User: The target is an HNH domain-containing protein, and the binder is an 89-residue minibinder.
Target sequence: MKQISTKQAQRNREVARIKKALPPYCAICGKPMSDAAHLVPKSEYPEHYTNPLNIVGLCRECHNKYDDNLAFRQRQKRLIERVKSFDECAANRYFRL
Starting binder: QEELEKLKKEIKAAVAAILAARGMDFGDYSEEEQRIILLNNKDTMRNLIENNGIEKLEDQPLKAFKKMRDAFKKHEDLLDELEKELLKQ

In silico complex, binder last:
């Protein structure tokens, strides 16, 4: 069993604090949020899993569309700029810019 | 520049009220955490304004979000500069 690092434990606590403070509305459509969603996925960008800038609140419908529909994801200009601010290469790849 | 600081103060006050309504204290967050919280509220508010969503919602904390909406509409020409400032590390 591997222990998590002190830096990872601190980042996990920061993420949890940011999740609690998310506005209760979807960042895409304004309907009530139901999910804390990752802007780039853990499976492809594990280095951003604990990045608080990588977390937004979405309703379930927008979360599913964002994850599953490239054209929908590409239209989210403000979210794209946010990913660019912490990883321009990830933004270029994930949004097919 | 003085107007940007006024916008930041108005948004901080609204965010503090939103968090207080949920039993949380904005002042307990670090400066870095506060910037991310402000960024999240800014993005949500711009989207709500563009979609007219907040006027149709009866969800809490509506009063504080209306206050923030009014600040955003009043200072609409500063929103891009605010975003640049909030994205700085």
């Amino acid at each position: 069993m591997k222990q998590i690092s002190t830096k990872q434990a601190q980042r996990n606590r920061e993420v949890a604090r940011i999740k609690k403070a998310l506005p209760p509305y979807c960042a895409i459509c304004g309907k009530p949020m139901s999910d804390a969603a990752h802007l780039v996925p853990k499976s492809e960008y594990p280095e951003h899993y604990t990045n608080p800038l990588n977390i937004v609140g979405l309703c379930r419908e927008c979360h599913n569309k964002y994850d599953d529909n490239l054209a929908f994801r590409q239209r989210q200009k403000r979210l794209i700029e946010r990913v660019k601010s912490f990883d321009e290469c990830a933004a270029n790849r994930y949004f097919r810019l | 520049q003085e107007e940007l600081e006024k916008l930041k103060k108005e948004i901080k006050a609204a965010v503090a009220a939103i968090l207080a309504a949920r039993g949380m204290d904005f002042g307990d967050y670090s400066e870095e955490e506060q910037r991310i919280i402000l960024l999240n509220n800014k993005d949500t508010m711009r989207n709500l304004i563009e979609n007219n969503g907040i006027e149709k919602l009866e969800d809490q904390p509506l009063k504080a979000f209306k206050k923030m909406r009014d600040a955003f509409k009043k200072h609409e020409d500063l929103l891009d500069e605010l975003e640049k400032e909030l994205l700085k590390q």
Everything said here about structure or binding comes from computation, not from laboratory measurement. Could I trouble you to assess whether p.Arg46Phe plus p.Gln60Met turns this binder into a better or a worse binder?

Reply: Neither; it is predicted to stay comparable, so the starting design remains the incumbent. Binder Arg46, in helix 2, lies against the target's Arg78, a residue of like charge. Phe46 removes that repulsion and still rests on Arg78, but the prediction shows no net gain. Residue 60, in a loop, has no steady target contact as either Gln or Met. The two mutations are tested only together, so their separate effects are unknown.

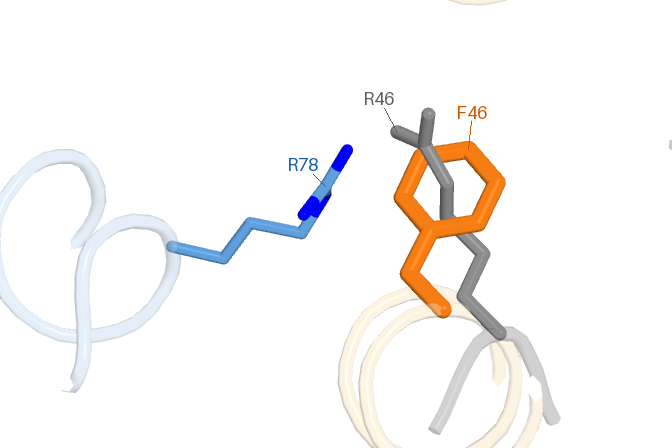
Close-up of p.Arg46Phe, with the target's Arg78 drawn; the old side chain is gray, the new one orange and the target's residues blue. Only one of the repeated predictions is pictured each time, with dashes for its possible hydrogen bonds; a bond that most other predictions lack is treated as absent in the text.

User: Would the p.Ile36Leu variant be a stronger or a weaker candidate for binding the target?

Reply: Neither; it is modelled as equivalent, and Ile36 stays. This helix 2 position faces a greasy patch formed by the target's Ile18, Pro52 and Leu53. Leu36 touches the same three residues. The likely reason is that Ile and Leu are equally large and equally nonpolar, so the patch sees little difference. Small shifts among neighbouring contacts don't change the ranking.

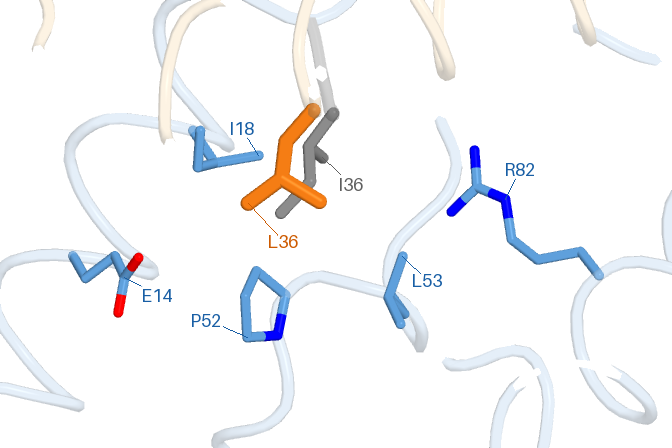
Close-up of p.Ile36Leu, with the target's Glu14, Ile18, Pro52, Leu53 and Arg82 drawn.

User: Staying at that position, tell me what p.Ile36Ala does to affinity for the target.

Reply: It raises it, according to the prediction, and Ala36 is carried forward in a new incumbent. The smaller side chain gives up Ile18 but keeps the target's Pro52 and Leu53. Nearby, the side chain of binder Asn40 gains a hydrogen bond to the backbone of the target's Ile55. There are losses too: binder Glu50 no longer forms its salt bridge with the target's Arg78, and Glu33 and Leu48 each drop a packing contact. The gain may come from reduced bulk, which would fit the neutral result for the equally large Leu.

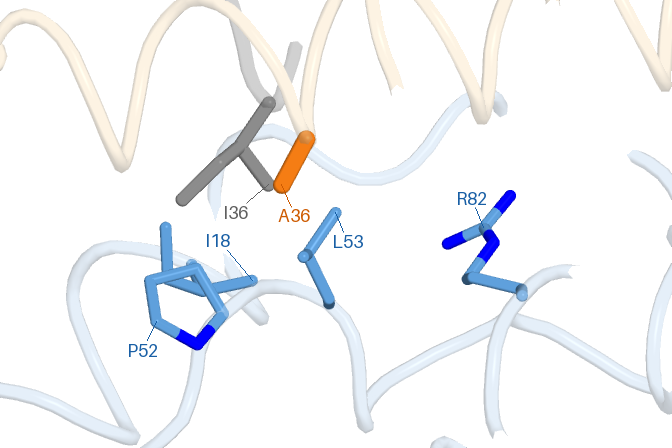
Close-up of p.Ile36Ala, with the target's Ile18, Pro52, Leu53 and Arg82 drawn.

User: With Ala36 in place, does the p.Arg22Leu plus p.Gly53Arg variant show enhanced affinity over the running best?

Reply: Yes, enhanced, by prediction, and both mutations join the incumbent. In helix 1, the side chain of Arg22 hydrogen-bonds to the backbone of the target's Lys20 and Leu22. Leu22 in the binder loses those bonds and only grazes Lys20. At the start of helix 3, Gly53 has no side chain to offer and makes no steady contact. Arg53 hydrogen-bonds to the backbone of the target's Gly30 and packs against Gly30 and Lys31. The salt bridge between binder Glu50 and the target's Arg78 also returns. The new contacts at 53 are a plausible source of the gain, but the pair was never split, so neither mutation can claim it.

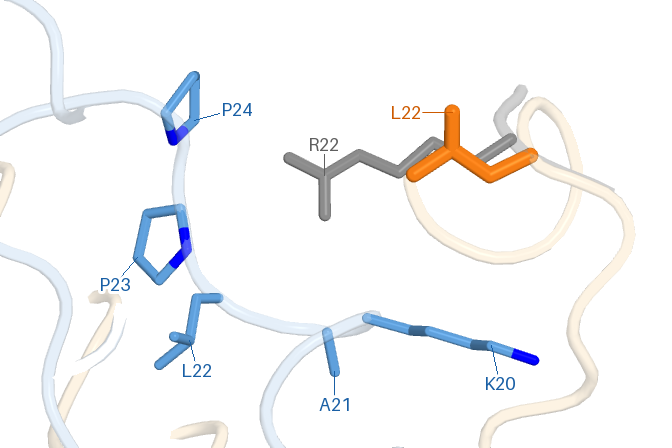
Close-up of p.Arg22Leu, with the target's Lys20, Ala21, Leu22, Pro23 and Pro24 drawn.

User: If it isn't too much trouble, could you let me know whether p.Asn51Met is likely to hurt the interaction with the target?

Reply: Yes, it likely hurts it, so Asn51 stays. At the end of helix 2, the Asn51 side chain hydrogen-bonds to the backbone of the target's Cys29 and packs against that residue. Met51 makes only light contact with Cys29 and Gly30. Two neighbouring hydrogen bonds also vanish, from binder Asn47 to the target's Arg78 and from binder Arg53 to the backbone of Gly30. The probable reason is polarity: Met cannot replace the hydrogen bond that Asn gives this exposed stretch of backbone.

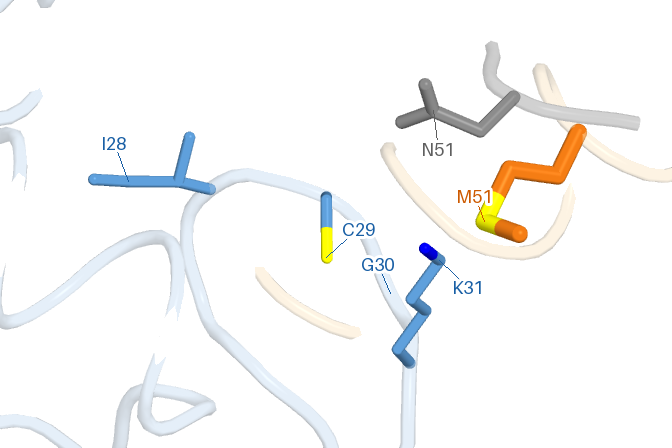
Close-up of p.Asn51Met, with the target's Ile28, Cys29, Gly30 and Lys31 drawn.

User: Could I trouble you to assess whether p.Tyr29Ala plus p.Asn41Leu turns this binder into a better or a worse binder?

Reply: A much worse binder, the model suggests, and neither mutation is kept. Tyr29, in the loop before helix 2, packs against the target's Arg17 and Ile18, and its side chain hydrogen-bonds to the backbone of Arg17. Ala29 hardly reaches Arg17. At position 41, in helix 2, both Asn and Leu pack against the target's Pro23. The loss of the large aromatic ring at 29 is the more visible damage, but this step alone cannot clear Leu41 of blame.

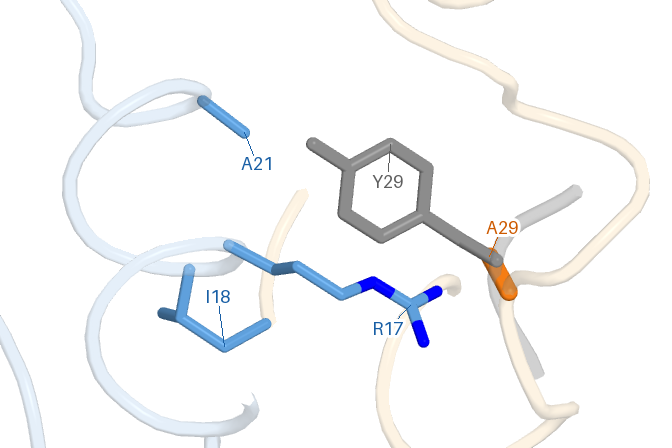
Close-up of p.Tyr29Ala, with the target's Arg17, Ile18 and Ala21 drawn.

User: Would the p.Asn47Ala variant be a stronger or a weaker candidate for binding the target?

Reply: Stronger, by prediction, and Ala47 enters the incumbent. In helix 2, the Asn47 side chain hydrogen-bonds to the backbone of the target's Ala27 and to Arg78. Ala47 loses both bonds and instead packs against Ala27 and Ile28. Around it, binder Asp43 gains a salt bridge with Arg78, and Asn51 gains a hydrogen bond to the backbone of Ile28. A small nonpolar side chain may simply suit this nonpolar spot better, with the neighbours making up for the lost polar contacts.

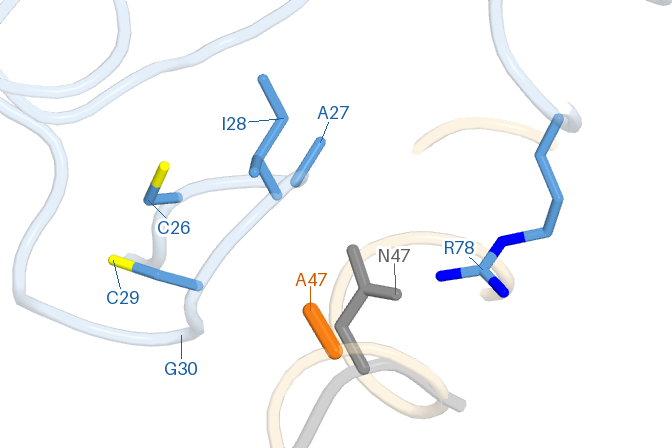
Close-up of p.Asn47Ala, with the target's Cys26, Ala27, Ile28, Cys29, Gly30 and Arg78 drawn.

User: Now that Ala47 is included, tell me what p.Tyr29Phe plus p.Ile49Val does to affinity for the target.

Reply: It leaves it about unchanged, as modelled, and the incumbent stands. Phe29 lacks the hydroxyl and loses the hydrogen bond to the backbone of the target's Arg17, yet it still packs against Arg17 and Ile18. Residue 49, in helix 2, has no steady target contact before or after. This suggests that the aromatic ring matters more at 29 than the hydroxyl does, though the accompanying Val49 leaves some doubt.

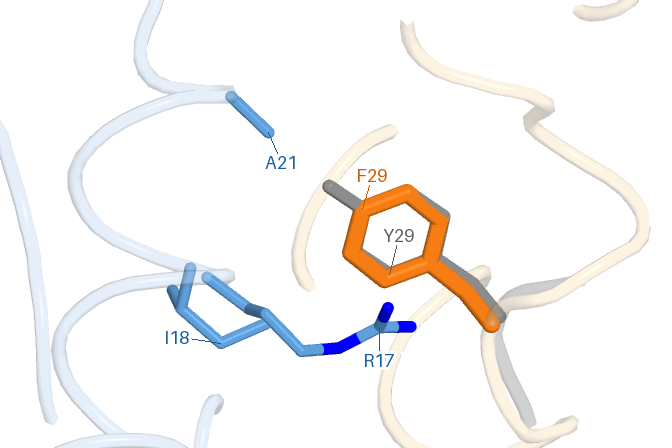
Close-up of p.Tyr29Phe, with the target's Arg17, Ile18 and Ala21 drawn.

User: Does the p.Gln60Lys plus p.Leu79Phe variant show enhanced affinity over the running best?

Reply: No, diminished, by prediction, and both mutations are dropped. In the incumbent, the loop residue Gln60 hydrogen-bonds to the target's Tyr25. Lys60 has no steady contact. Residue 79, in helix 4, touches nothing on the target as Leu or as Phe. The lost hydrogen bond may contribute, but Phe79 could also act indirectly, within the binder itself, and the step doesn't separate them.

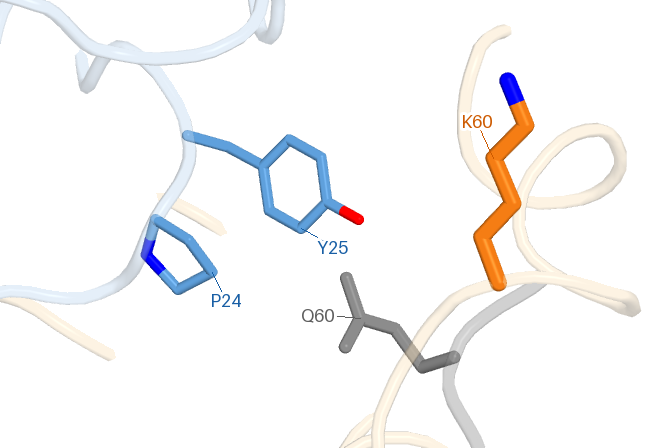
Close-up of p.Gln60Lys, with the target's Pro24 and Tyr25 drawn.

User: If it isn't too much trouble, could you let me know whether p.Asn41His is likely to hurt the interaction with the target?

Reply: No, the interaction probably stays the same, and Asn41 is retained. Both side chains pack against the target's Pro23, and no other contact changes. Pro23 offers a nonpolar surface, which either side chain can apparently cover about equally well.

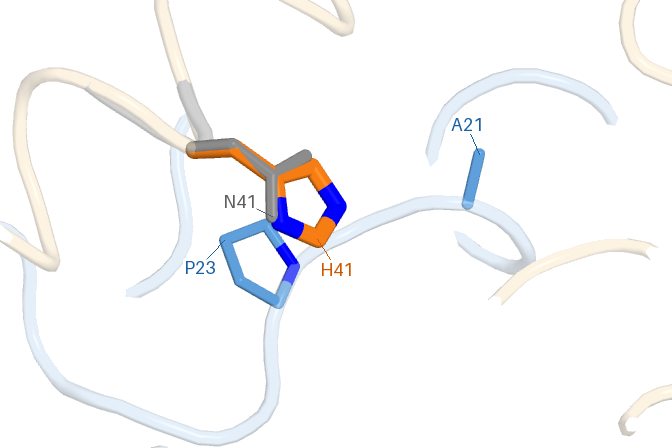
Close-up of p.Asn41His, with the target's Ala21 and Pro23 drawn.

User: Could I trouble you to assess whether p.Leu19Trp turns this binder into a better or a worse binder?

Reply: A far worse one, the prediction says, so Leu19 stays. In helix 1, Leu19 packs against the target's Ala21, and Trp19 does so too. Elsewhere, binder Leu39 loses its contact with the target's Arg82, while Tyr29 and Thr44 each gain one. These changes don't account for so large a drop. Trp's much greater bulk is a reasonable suspect, but no more than that.

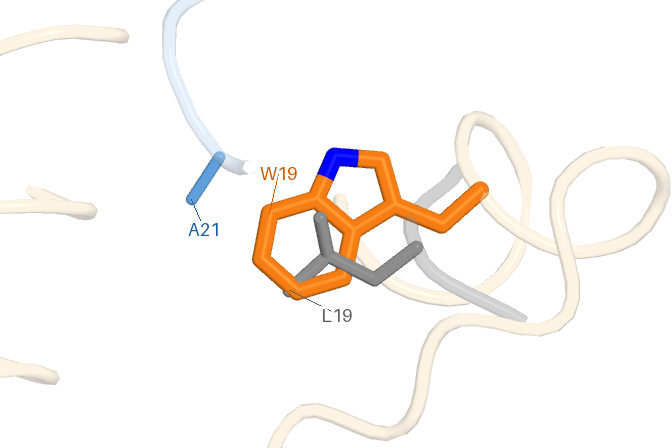
Close-up of p.Leu19Trp, with the target's Ala21 drawn.

User: Would the p.Leu48Tyr variant be a stronger or a weaker candidate for binding the target?

Reply: Weaker, it is predicted, and Leu48 is kept. This helix 2 residue packs against the target's Tyr25 and Gly30. Tyr48 holds on to Tyr25 but loses Gly30, and binder Asn51 loses its hydrogen bond to the backbone of Ile28. The larger ring probably fits less well beside Gly30.

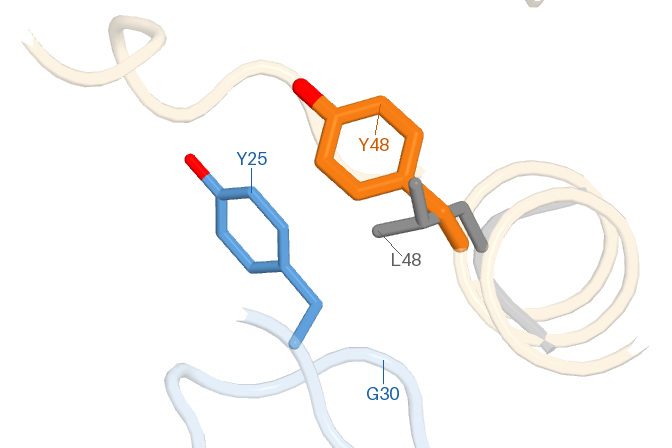
Close-up of p.Leu48Tyr, with the target's Tyr25 and Gly30 drawn.

User: Tell me what p.Leu87Met does to affinity for the target.

Reply: It leaves it unchanged, as far as the prediction can tell, and Leu87 remains. Near the end of helix 4, Leu87 packs against the target's Arg82 and Ser85. Met87 keeps both and adds Glu81. The two side chains are similar in size and both nonpolar, which probably explains the tie.

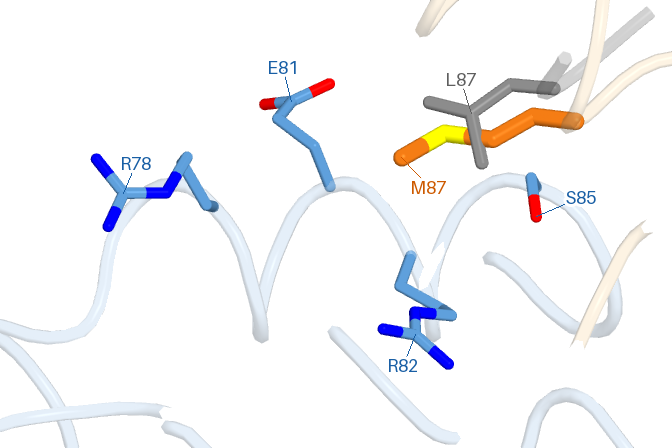
Close-up of p.Leu87Met, with the target's Arg78, Glu81, Arg82 and Ser85 drawn.

User: Does the p.Asp28Glu variant show enhanced affinity over the running best?

Reply: No, comparable, by prediction, and Asp28 stays. This loop residue meets the target's Arg17 through a hydrogen bond from its own backbone, and that bond persists with Glu28. Since the charge is also the same, the longer side chain probably has little to alter.

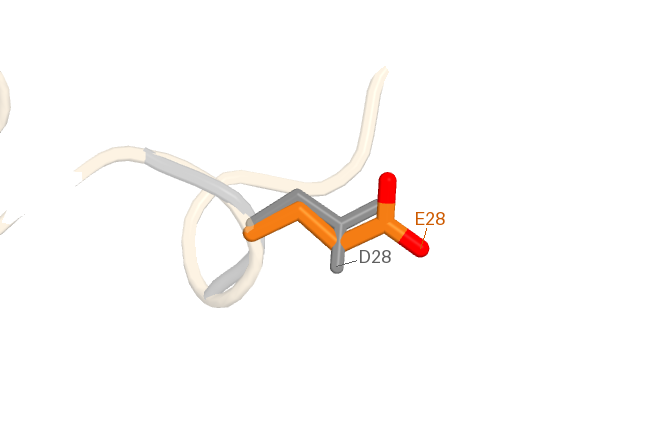
Close-up of p.Asp28Glu; no target residue is close enough to be drawn.

User: If it isn't too much trouble, could you let me know whether p.Leu57Phe is likely to hurt the interaction with the target?

Reply: Yes, it likely hurts it, and Leu57 is retained. In helix 3, both Leu57 and Phe57 pack against the target's Tyr25. Around them, however, binder Gln60 loses its hydrogen bond to Tyr25, Asn51 loses the one to the backbone of Ile28, and Tyr29 loses its packing on Ile18. Thr44 and Phe65 gain contacts with Tyr25, evidently not enough to compensate. The bulkier ring may be disturbing its surroundings.

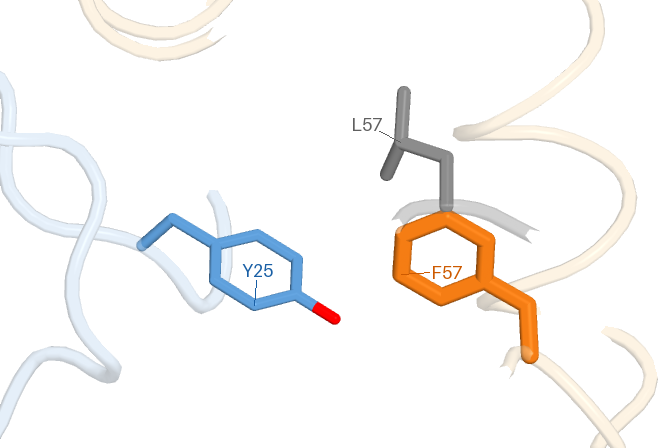
Close-up of p.Leu57Phe, with the old binder laid onto the new pose and the target's Tyr25 drawn.

User: Back at position 48, could I trouble you to assess whether p.Leu48Phe turns this binder into a better or a worse binder?

Reply: A far worse binder, by prediction, so Leu48 stays in the incumbent. Like Tyr48, Phe48 keeps the target's Tyr25 and loses Gly30. Asn51 again loses its hydrogen bond to the backbone of Ile28, and binder Leu57 also lets go of Tyr25. Two aromatic rings have now done poorly here, which points to size or shape as the likely problem.

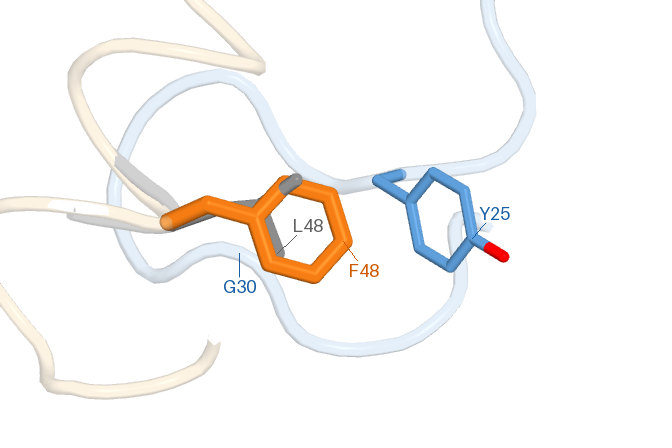
Close-up of p.Leu48Phe, with the target's Tyr25 and Gly30 drawn.

User: Which design stands as the overall best, and what does this target want from a binder?

Reply: The overall best is the incumbent after p.Asn47Ala. It carries p.Arg22Leu, p.Ile36Ala, p.Asn47Ala and p.Gly53Arg, and is predicted to be far better than the start, with a confidently modelled interface.
Final binder: QEELEKLKKEIKAAVAAILAALGMDFGDYSEEEQRAILLNNKDTMRALIENNRIEKLEDQPLKAFKKMRDAFKKHEDLLDELEKELLKQ

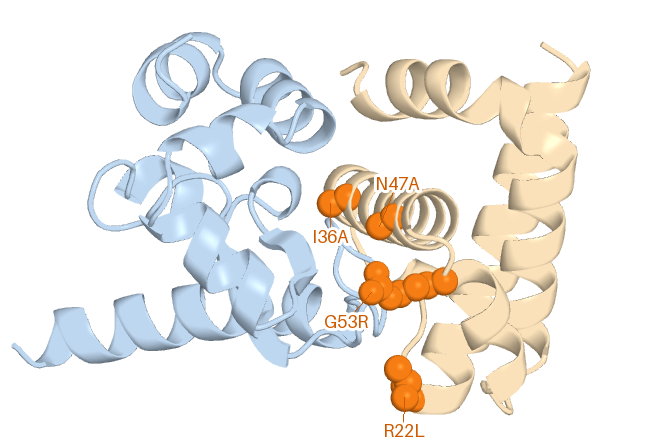
The whole final complex, target pale blue and binder pale orange, with the side chains that differ from the start as orange spheres.

Helix 2 carries most of the interface, helped by the loop before it and by parts of the other helices. The predictions favor small side chains where helix 2 lies close to the target: Ala at 36, near Pro52 and Leu53, and Ala at 47, near Ala27 and Ile28. They favor Leu at 48 and 57, around the target's Tyr25, and at 19, against Ala21; larger aromatics do worse at all three.

At 29, an aromatic side chain looks important and its hydroxyl dispensable, though both tests there included a second mutation. Asn51 should keep its polar side chain for the backbone around Ile28 and Cys29. Arg53 reaches the neighbouring backbone as well, but its benefit was seen only together with Leu22. Gln60 may help through Tyr25, with similar doubt.

The target's Arg17, Arg78 and Arg82 are met by binder Glu33, Asp43 and Glu50. Acidic side chains make chemical sense there, although none of these three was varied. Positions 28, 41 and 87 tolerate the single swaps tried. What to avoid, then, is added bulk at the tightly packed positions and the loss of polar groups that serve exposed backbone, unless, as at 47, a better-packed side chain makes up for it.